# Mutating a minibinder against an ABM domain-containing protein

The target is an ABM domain-containing protein from *Didymodactylos carnosus*.

Target sequence: MNSVVLPLVVDVYAKPDKIEHVKQVLFDLIEPARKSEGCMKYRLYENVVDAAHFTIVTQWASEDAYEDHLQSDCVKKATELLKDDFSKPADVKKYKHVHLDRGSNKKTKNSSTFCIIL

Starting binder sequence: NKKLLRELLIETAKEEGNPVVMFHFVLEPEGDPEKLINSGVFSKKQKKKAKKIAKKAEKKLKKAQ

Predicted complex (target, then binder):
Amino acid sequence: MNSVVLPLVVDVYAKPDKIEHVKQVLFDLIEPARKSEGCMKYRLYENVVDAAHFTIVTQWASEDAYEDHLQSDCVKKATELLKDDFSKPADVKKYKHVHLDRGSNKKTKNSSTFCIIL
Amino acid sequence: NKKLLRELLIETAKEEGNPVVMFHFVLEPEGDPEKLINSGVFSKKQKKKAKKIAKKAEKKLKKAQ
Repeated sequence: MNSVVLPLVVDVYAKPDKIEHVKQVLFDLIEPARKSEGCMKYRLYENVVDAAHFTIVTQWASEDAYEDHLQSDCVKKATELLKDDFSKPADVKKYKHVHLDRGSNKKTKNSSTFCIIL
Repeated sequence: NKKLLRELLIETAKEEGNPVVMFHFVLEPEGDPEKLINSGVFSKKQKKKAKKIAKKAEKKLKKAQ
């Protein structure tokens, strides 16, 4: 029980004149990130309303796996390439999976009640 | 000046050989290390290192003024 799966979501905001550069650098990180030890999920999205807003949805086998990825040559290179390309602070959020201790045998029939009005 | 502090934070993290801390300072264009350090993005180990790096960068900023 020493390692805990780490879901982690990063939101970054490119400067208007840097959108395509940021997109390309982030895109080029996908394959190396997915190959890194302990990477379980790595997906890049561009917001449909704000083209400068990118979201990276990730999941790591442990916090150490995430930090090892950040120490990789590909991330070091991306860090230098993106050094002055953001218009406002990134939002980096760590999560944990939601787990309910009560199983299906408990008296929690709320889902059937809410679904009758389709 | 927050821009000069940010440059010193990034430079100091690089000098200390800490790419994890450097990466996070790059993501913060406004140069606010206390907000970032308290945001929960760092492990306990890296939070200690980020605090030391921030203190050293602030000393460099005072010498440059």

Every structure and every effect on binding described here comes from computation, not experiment.

## G17D and M22F

Are the binder mutations G17D and M22F expected to enhance or reduce affinity? To enhance it, so this design becomes the parent, the base for further mutations. Phe22, in helix 2, lies against target Thr79 and Glu80 as methionine did, while loop position 17 makes no lasting contact. The ring may cover that patch better, though neither mutation is tested alone.

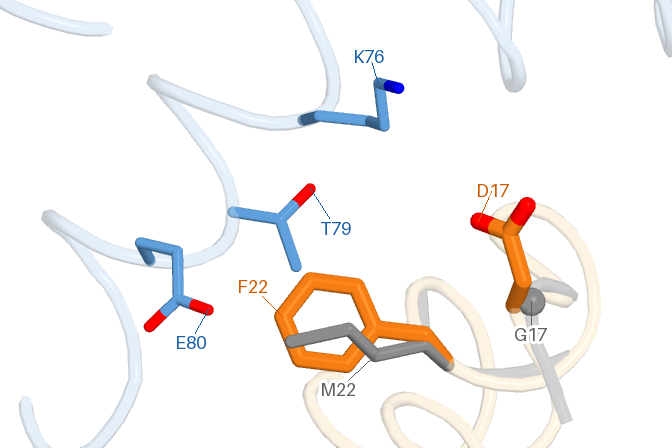
M22F and G17D with target Lys76, Thr79 and Glu80; old side chains are gray, new ones orange and target residues blue. Dashes in these pictures mark polar contacts in a single prediction; only those that persist from model to model count as bonds in the text.

## S43I

True or false: the S43I design is predicted to bind less tightly than the parent. True, far less tightly, and it is dropped. Loop residue Ser43 hydrogen-bonds to target Glu67. The mutant cannot be placed reliably, but trading a hydroxyl for a branched hydrocarbon beside a carboxylate is a likely cause.

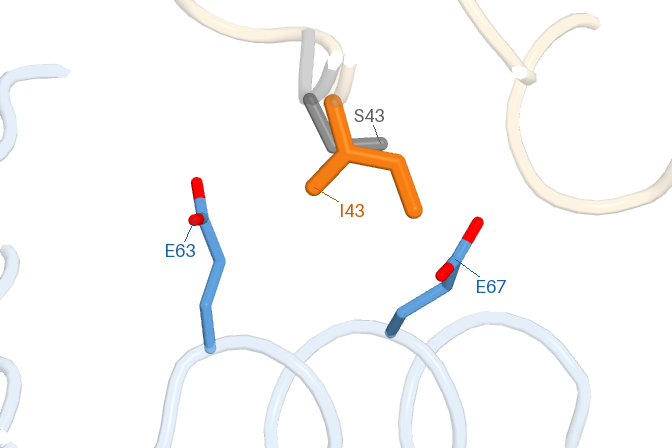
S43I beside target Glu63 and Glu67.

## F23L and V41W

Are F23L and V41W bad news for binding? Yes, predicted binding suffers, and the parent stays. In helix 2, Phe23 rests on target Leu70 and Val75, whereas Leu23 meets target Thr79 instead. In the loop, Trp41 keeps valine's contact with target Val92 but loses the backbone hydrogen bond to target Lys94. Either change could be responsible.

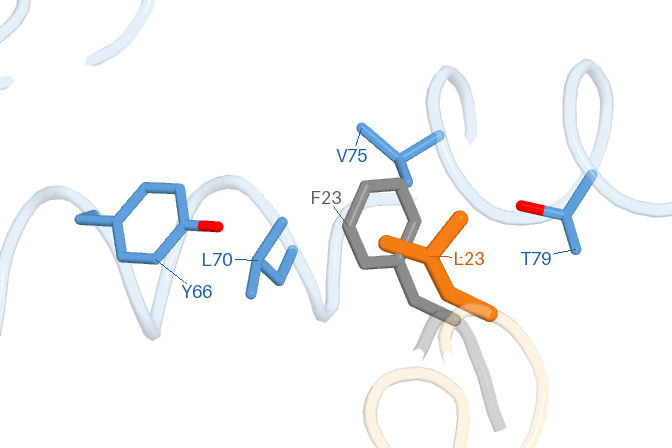
F23L among target Tyr66, Leu70, Val75 and Thr79.

## V26A and G40L

Would one anticipate weaker binding with V26A and G40L? Yes, much weaker, and neither is kept. No dependable model of the complex emerges. Alanine may leave a gap where Val26 of helix 2 meets target Thr79 and Lys83, and leucine may strain the loop where Gly40 grazes target Lys94.

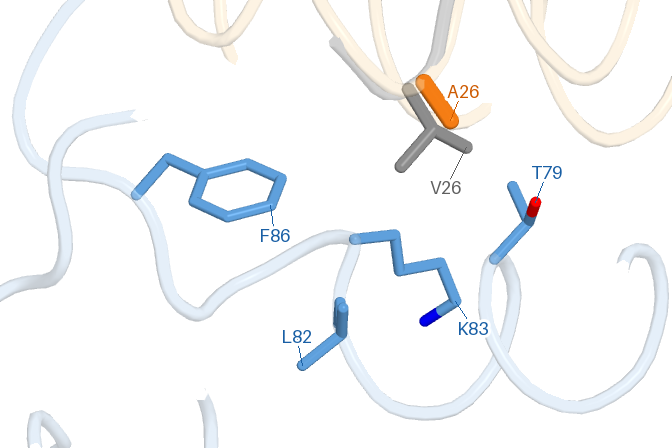
V26A with target Thr79, Leu82, Lys83 and Phe86.

## E28A

How does E28A stack up against the parent? Ahead in predicted binding, so it is carried forward. Glu28, ending helix 2, leans on target Pro89, which Ala28 only brushes. Elsewhere, Phe23 gains target Thr79, and Ser43 gains target Glu63 and a backbone hydrogen bond to target Glu67. Removing a charge beside the nonpolar proline may let the binder settle better.

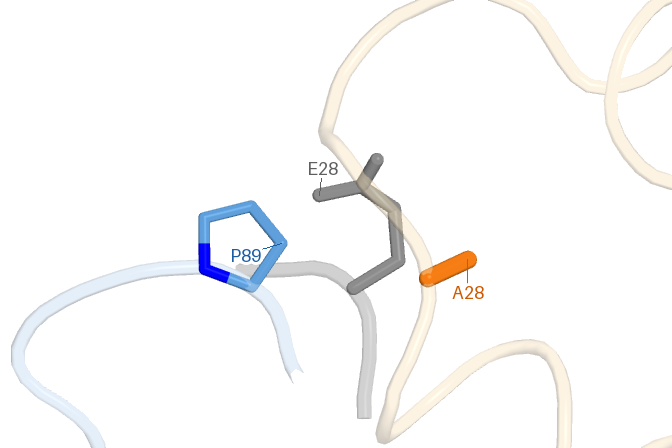
E28A next to target Pro89.

## P29N

Is P29N good or bad for binding? Bad: computed affinity drops sharply, and the parent stands. Pro29, just past helix 2, sits against target Pro89. The mutant's position is uncertain, but polar asparagine may be a poor partner for that nonpolar ring.

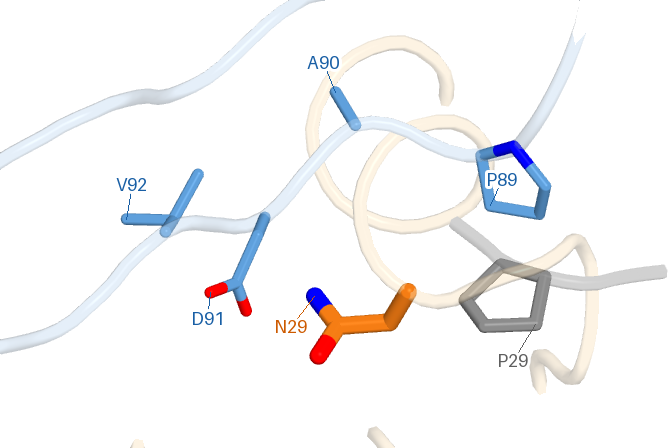
P29N, laid onto the parent's pose, with target Pro89, Ala90, Asp91 and Val92.

## R6K, V20I and P33F

Should R6K, V20I and P33F raise or lower affinity? They are expected to lower it greatly, and the design is set aside. Lys6, in helix 1, loses arginine's hydrogen bond to the backbone of target Lys83. Ile20, in helix 2, keeps valine's partners, and position 33 in helix 3 has no stable contact. Lysine's shorter reach is a plausible, unproven cause.

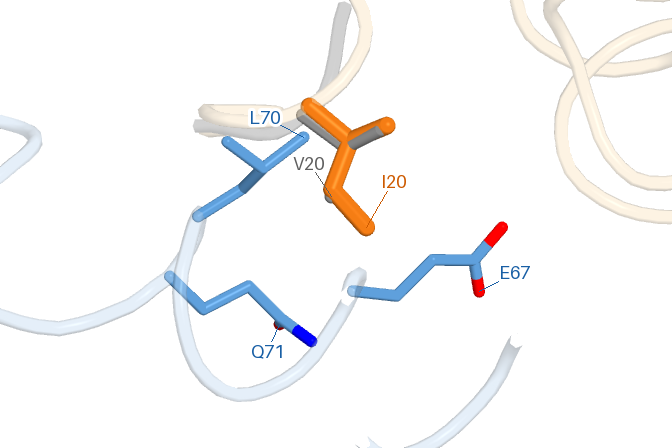
V20I against target Glu67, Leu70 and Gln71.

## R6K and S43P

True or false: R6K with S43P weakens predicted binding. True, so the parent remains. Lys6 again misses the backbone of target Lys83. Pro43, with neither hydroxyl nor backbone NH, gives up serine's hydrogen bonds to target Glu67. New salt bridges, from Asp17 to target Lys76 and from Lys45 to target Asp64, apparently do not compensate.

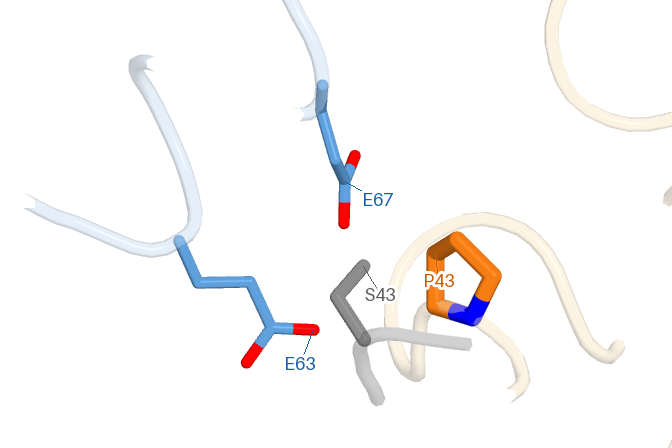
S43P near target Glu63 and Glu67.

## H24L and Q46E

Do H24L and Q46E spell trouble for binding? Yes, modelled binding suffers badly, and both are discarded. In the parent, His24 of helix 2 contacts target Val92, and Gln46 of helix 4 skims target Glu67 and Gln71. Glu46 might repel target Glu67, but without a trustworthy mutant structure this is conjecture.

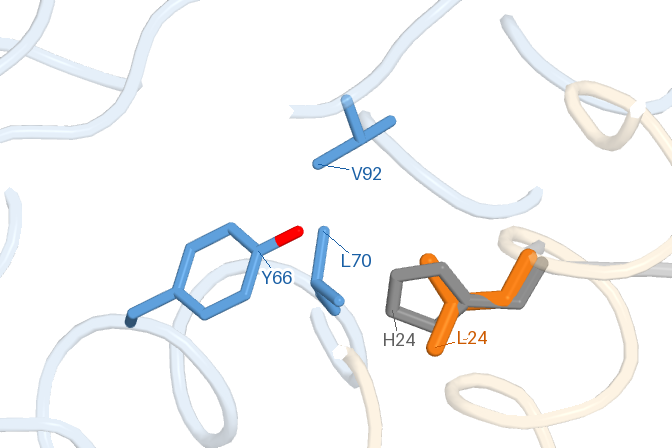
H24L with target Tyr66, Leu70 and Val92.

## K14R, P19Q and V20M

Would one expect K14R, P19Q and V20M to weaken binding? Yes, greatly, so the parent is unchanged. They alter Lys14 in helix 1, which forms a salt bridge with target Glu80, and the start of helix 2, which covers target Glu67, Leu70, Gln71 and Lys76. The design finds no clear placement, so contacts cannot single out a cause.

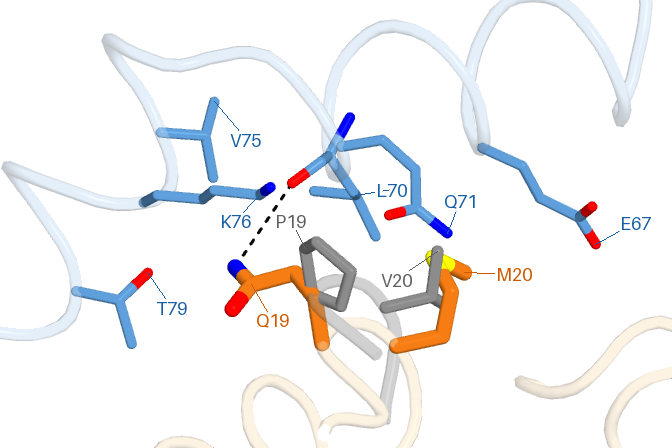
P19Q and V20M with target Glu67, Leu70, Gln71 and Lys76.

## K14S, F22Y and V41P

Where do K14S, F22Y and V41P leave predicted binding? Far behind the parent's, and none is kept. The complex is too uncertain to read. Serine cannot reproduce the salt bridge from Lys14 to target Glu80, Tyr22 adds a hydroxyl near target Thr79 and Glu80, and Pro41 may distort the loop that hydrogen-bonds to target Lys94.

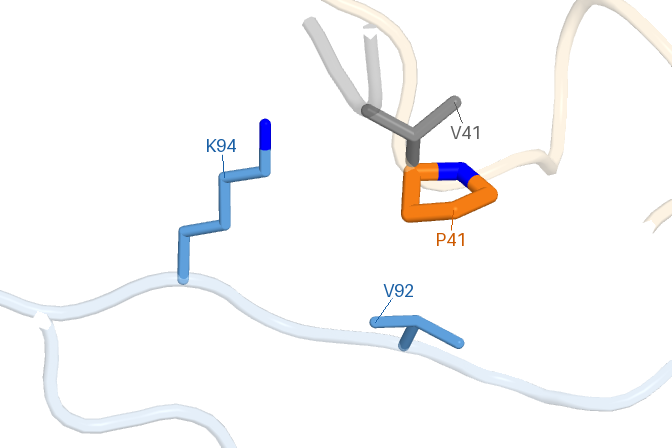
V41P beside target Val92 and Lys94.

## V20I and E30S

Do V20I and E30S help or hurt? Neither, really: predicted binding holds about steady, and the parent stays. Ile20 touches target Glu67, Leu70 and Gln71 just as valine does, and loop position 30 has no lasting contact either way. The extra carbon at position 20 seems tolerated.

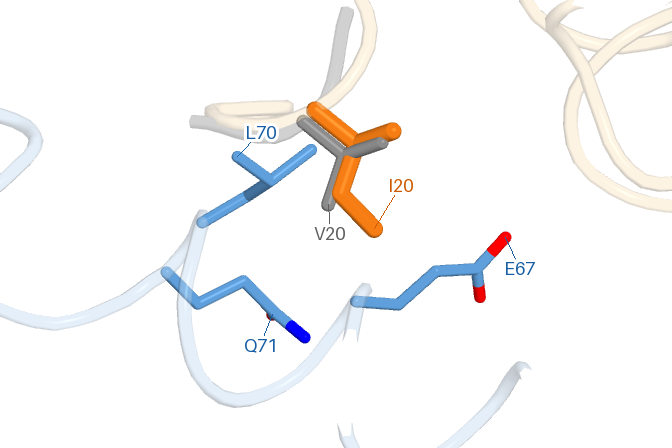
V20I with target Glu67, Leu70 and Gln71.

## P19G, V20I and P33F

Are P19G, V20I and P33F expected to enhance or reduce affinity? To enhance it, and all three enter the parent. Pro19 rested on target Gln71 and Lys76; Gly19 instead hydrogen-bonds to that glutamine through its backbone. Asp17 does likewise and forms a salt bridge with target Lys76, which Phe22 now also touches. Ile20 keeps the same partners and Phe33 has none, so glycine may be letting the loop approach more closely, though its effect is not isolated.

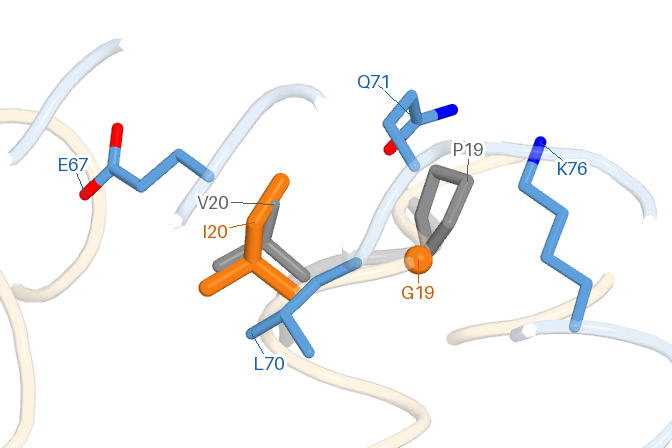
V20I and P19G with target Glu67, Leu70, Gln71 and Lys76.

## P29N in the current parent

True or false: with Pro29 now only grazing target Pro89, P29N is predicted to loosen binding. True, by a wide margin, and proline stays. Again the mutant cannot be placed with confidence. So light a contact hardly explains the loss; asparagine may also change the loop's shape.

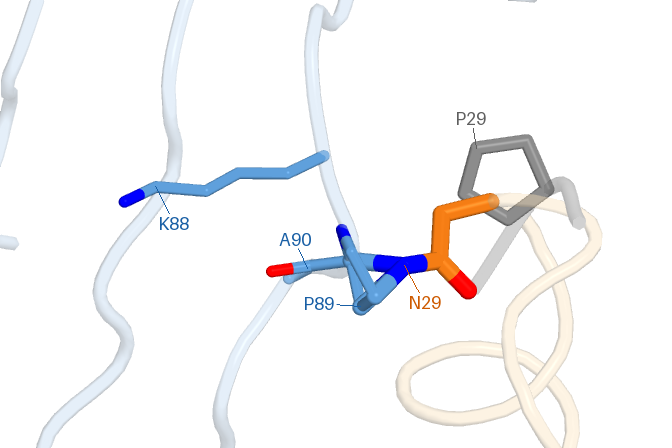
P29N near target Lys88, Pro89 and Ala90.

## K35E and Q46S

Are K35E and Q46S bad news for binding? No, predicted binding rises, and both are kept. Ser46 hydrogen-bonds to target Glu67, which Gln46 scarcely touched, and the backbone of Gly40 gains a bond to target Lys94. Position 35, in helix 3, makes no stable contact. A short hydroxyl side chain seems to suit this acidic patch, although K35E may contribute indirectly.

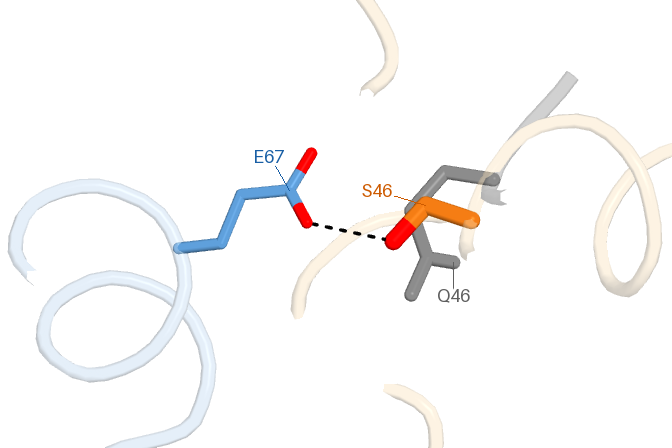
Q46S beside target Glu67.

## D17N, F23V and S43T

Would one anticipate poorer binding from D17N, F23V and S43T? Yes, far poorer, and the design is dropped. Neutral Asn17 replaces the salt bridge to target Lys76 with a hydrogen bond. The smaller Val23 leaves target Leu70 for Thr79. Thr43 touches target Glu67 without serine's hydrogen bonds, perhaps because its methyl group misaligns the hydroxyl. All three may contribute.

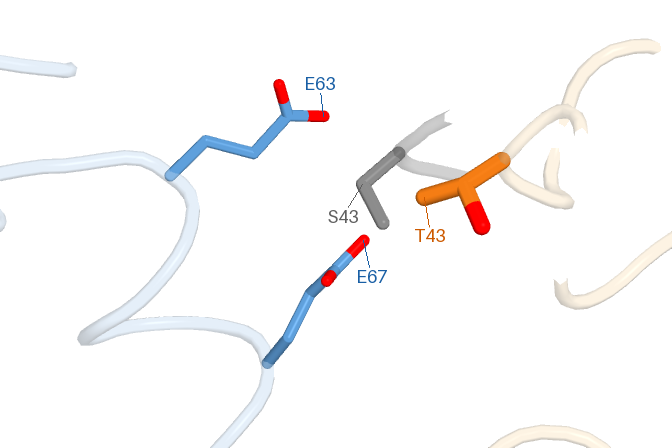
S43T with target Glu63 and Glu67.

## I20P, A28Q and P29A

How does the design with I20P, A28Q and P29A compare with the parent? It comes out ahead in predicted binding and replaces it. Pro20, near the start of helix 2 where proline is readily accommodated, keeps target Glu67 and Leu70 and adds Gln71. Gln28 sits more fully on target Pro89 than alanine did, while Ala29 shifts from that proline to target Phe86 and Lys88.

Elsewhere, Arg6 regains its bond to the backbone of target Lys83, Phe23 meets target Val75, and His24 hydrogen-bonds to target Tyr66. Together, the changes at both ends may reseat the helix.

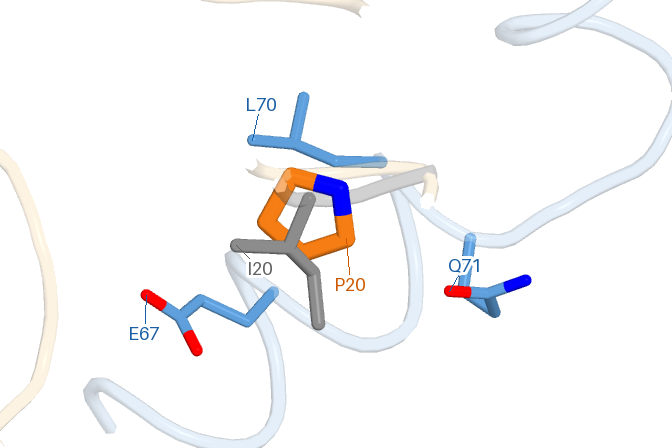
I20P against target Glu67, Leu70 and Gln71.

## R6E and N18Y

Are R6E and N18Y good or bad for binding? Bad: computed affinity falls steeply, and neither is retained. Arg6 bonds to the backbone of target Lys83 and pairs with target Asp84, which glutamate would probably repel. Loop residue Asn18 only brushes target Gln71, but with no reliable structure, a clash from tyrosine cannot be excluded.

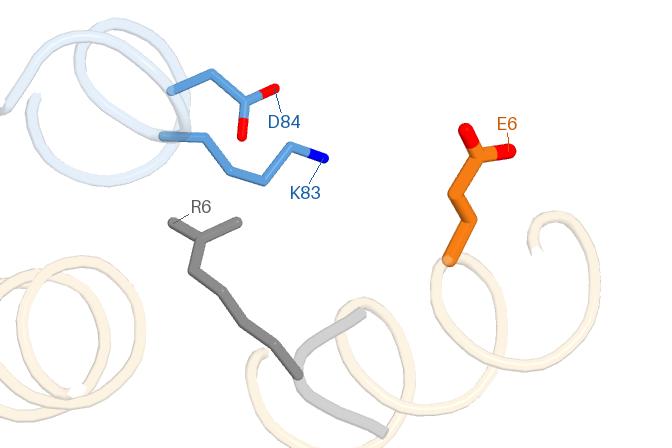
R6E, laid onto the parent's pose, with target Lys83 and Asp84.

## Q28L

Is Q28L expected to raise or lower affinity? To lower it greatly, so glutamine stays. Leu28 makes only glancing contact with target Pro89. His24 also loses its bond to target Tyr66, Leu27 leaves target Val12, and Ala29 leaves target Phe86. Branched leucine may fit poorly here and shift the helix, despite being more hydrophobic.

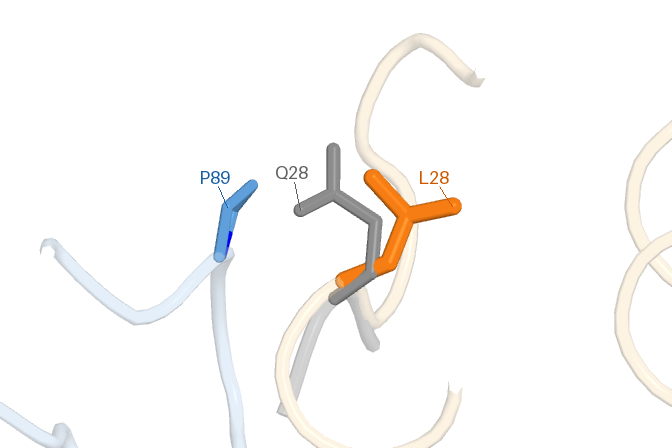
Q28L next to target Pro89.

## What this target wants from a binder

The best design overall is the one produced by I20P, A28Q and P29A. It carries G17D, P19G, V20P, M22F, E28Q, P29A, P33F, K35E and Q46S relative to the start, and is predicted to bind far better, with a confidently modelled interface.

Final binder sequence: NKKLLRELLIETAKEEDNGPVFFHFVLQAEGDFEELINSGVFSKKSKKKAKKIAKKAEKKLKKAQ

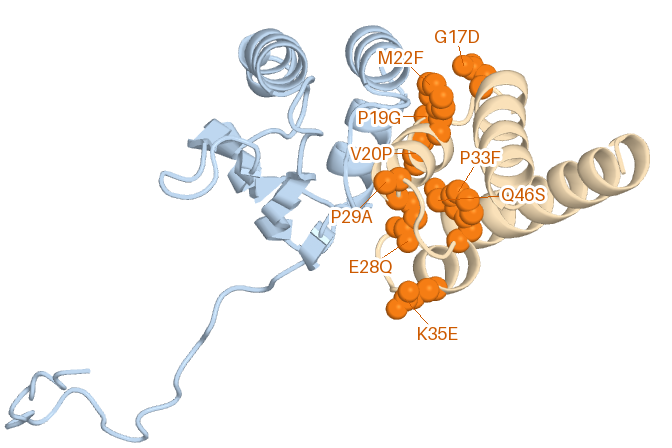
The final complex, with the target pale blue, the binder pale orange and side chains that differ from the start as orange spheres.

The predictions favor a largely nonpolar face on helix 2: aromatic Phe22 on target Lys76, Thr79 and Glu80, Phe23 on target Leu70 and Val75, Val26 on target Thr79 and Lys83, and Leu27 on target Val12, Phe86 and Ala90. Compact Gly19 and Pro20 begin the helix, His24 bonds to target Tyr66, and Gln28 and Ala29 suit its far end.

Around this core, they favor complementary charges: Arg6 with target Asp84, Glu11 with target Lys83, Lys14 with target Glu80, and Asp17 with target Lys76. Small Ser43 and Ser46 offer hydroxyls to target Glu67, while the backbones of Gly40 and Val41 engage target Lys94.

The clearest things to avoid, each tested alone, are isoleucine at binder position 43, asparagine at 29 and leucine at 28. With less certainty, because those mutations came in groups, the predictions also disfavor replacing Arg6, Lys14 or Val41, shrinking Phe23 or Val26, and placing an acid at binder position 46.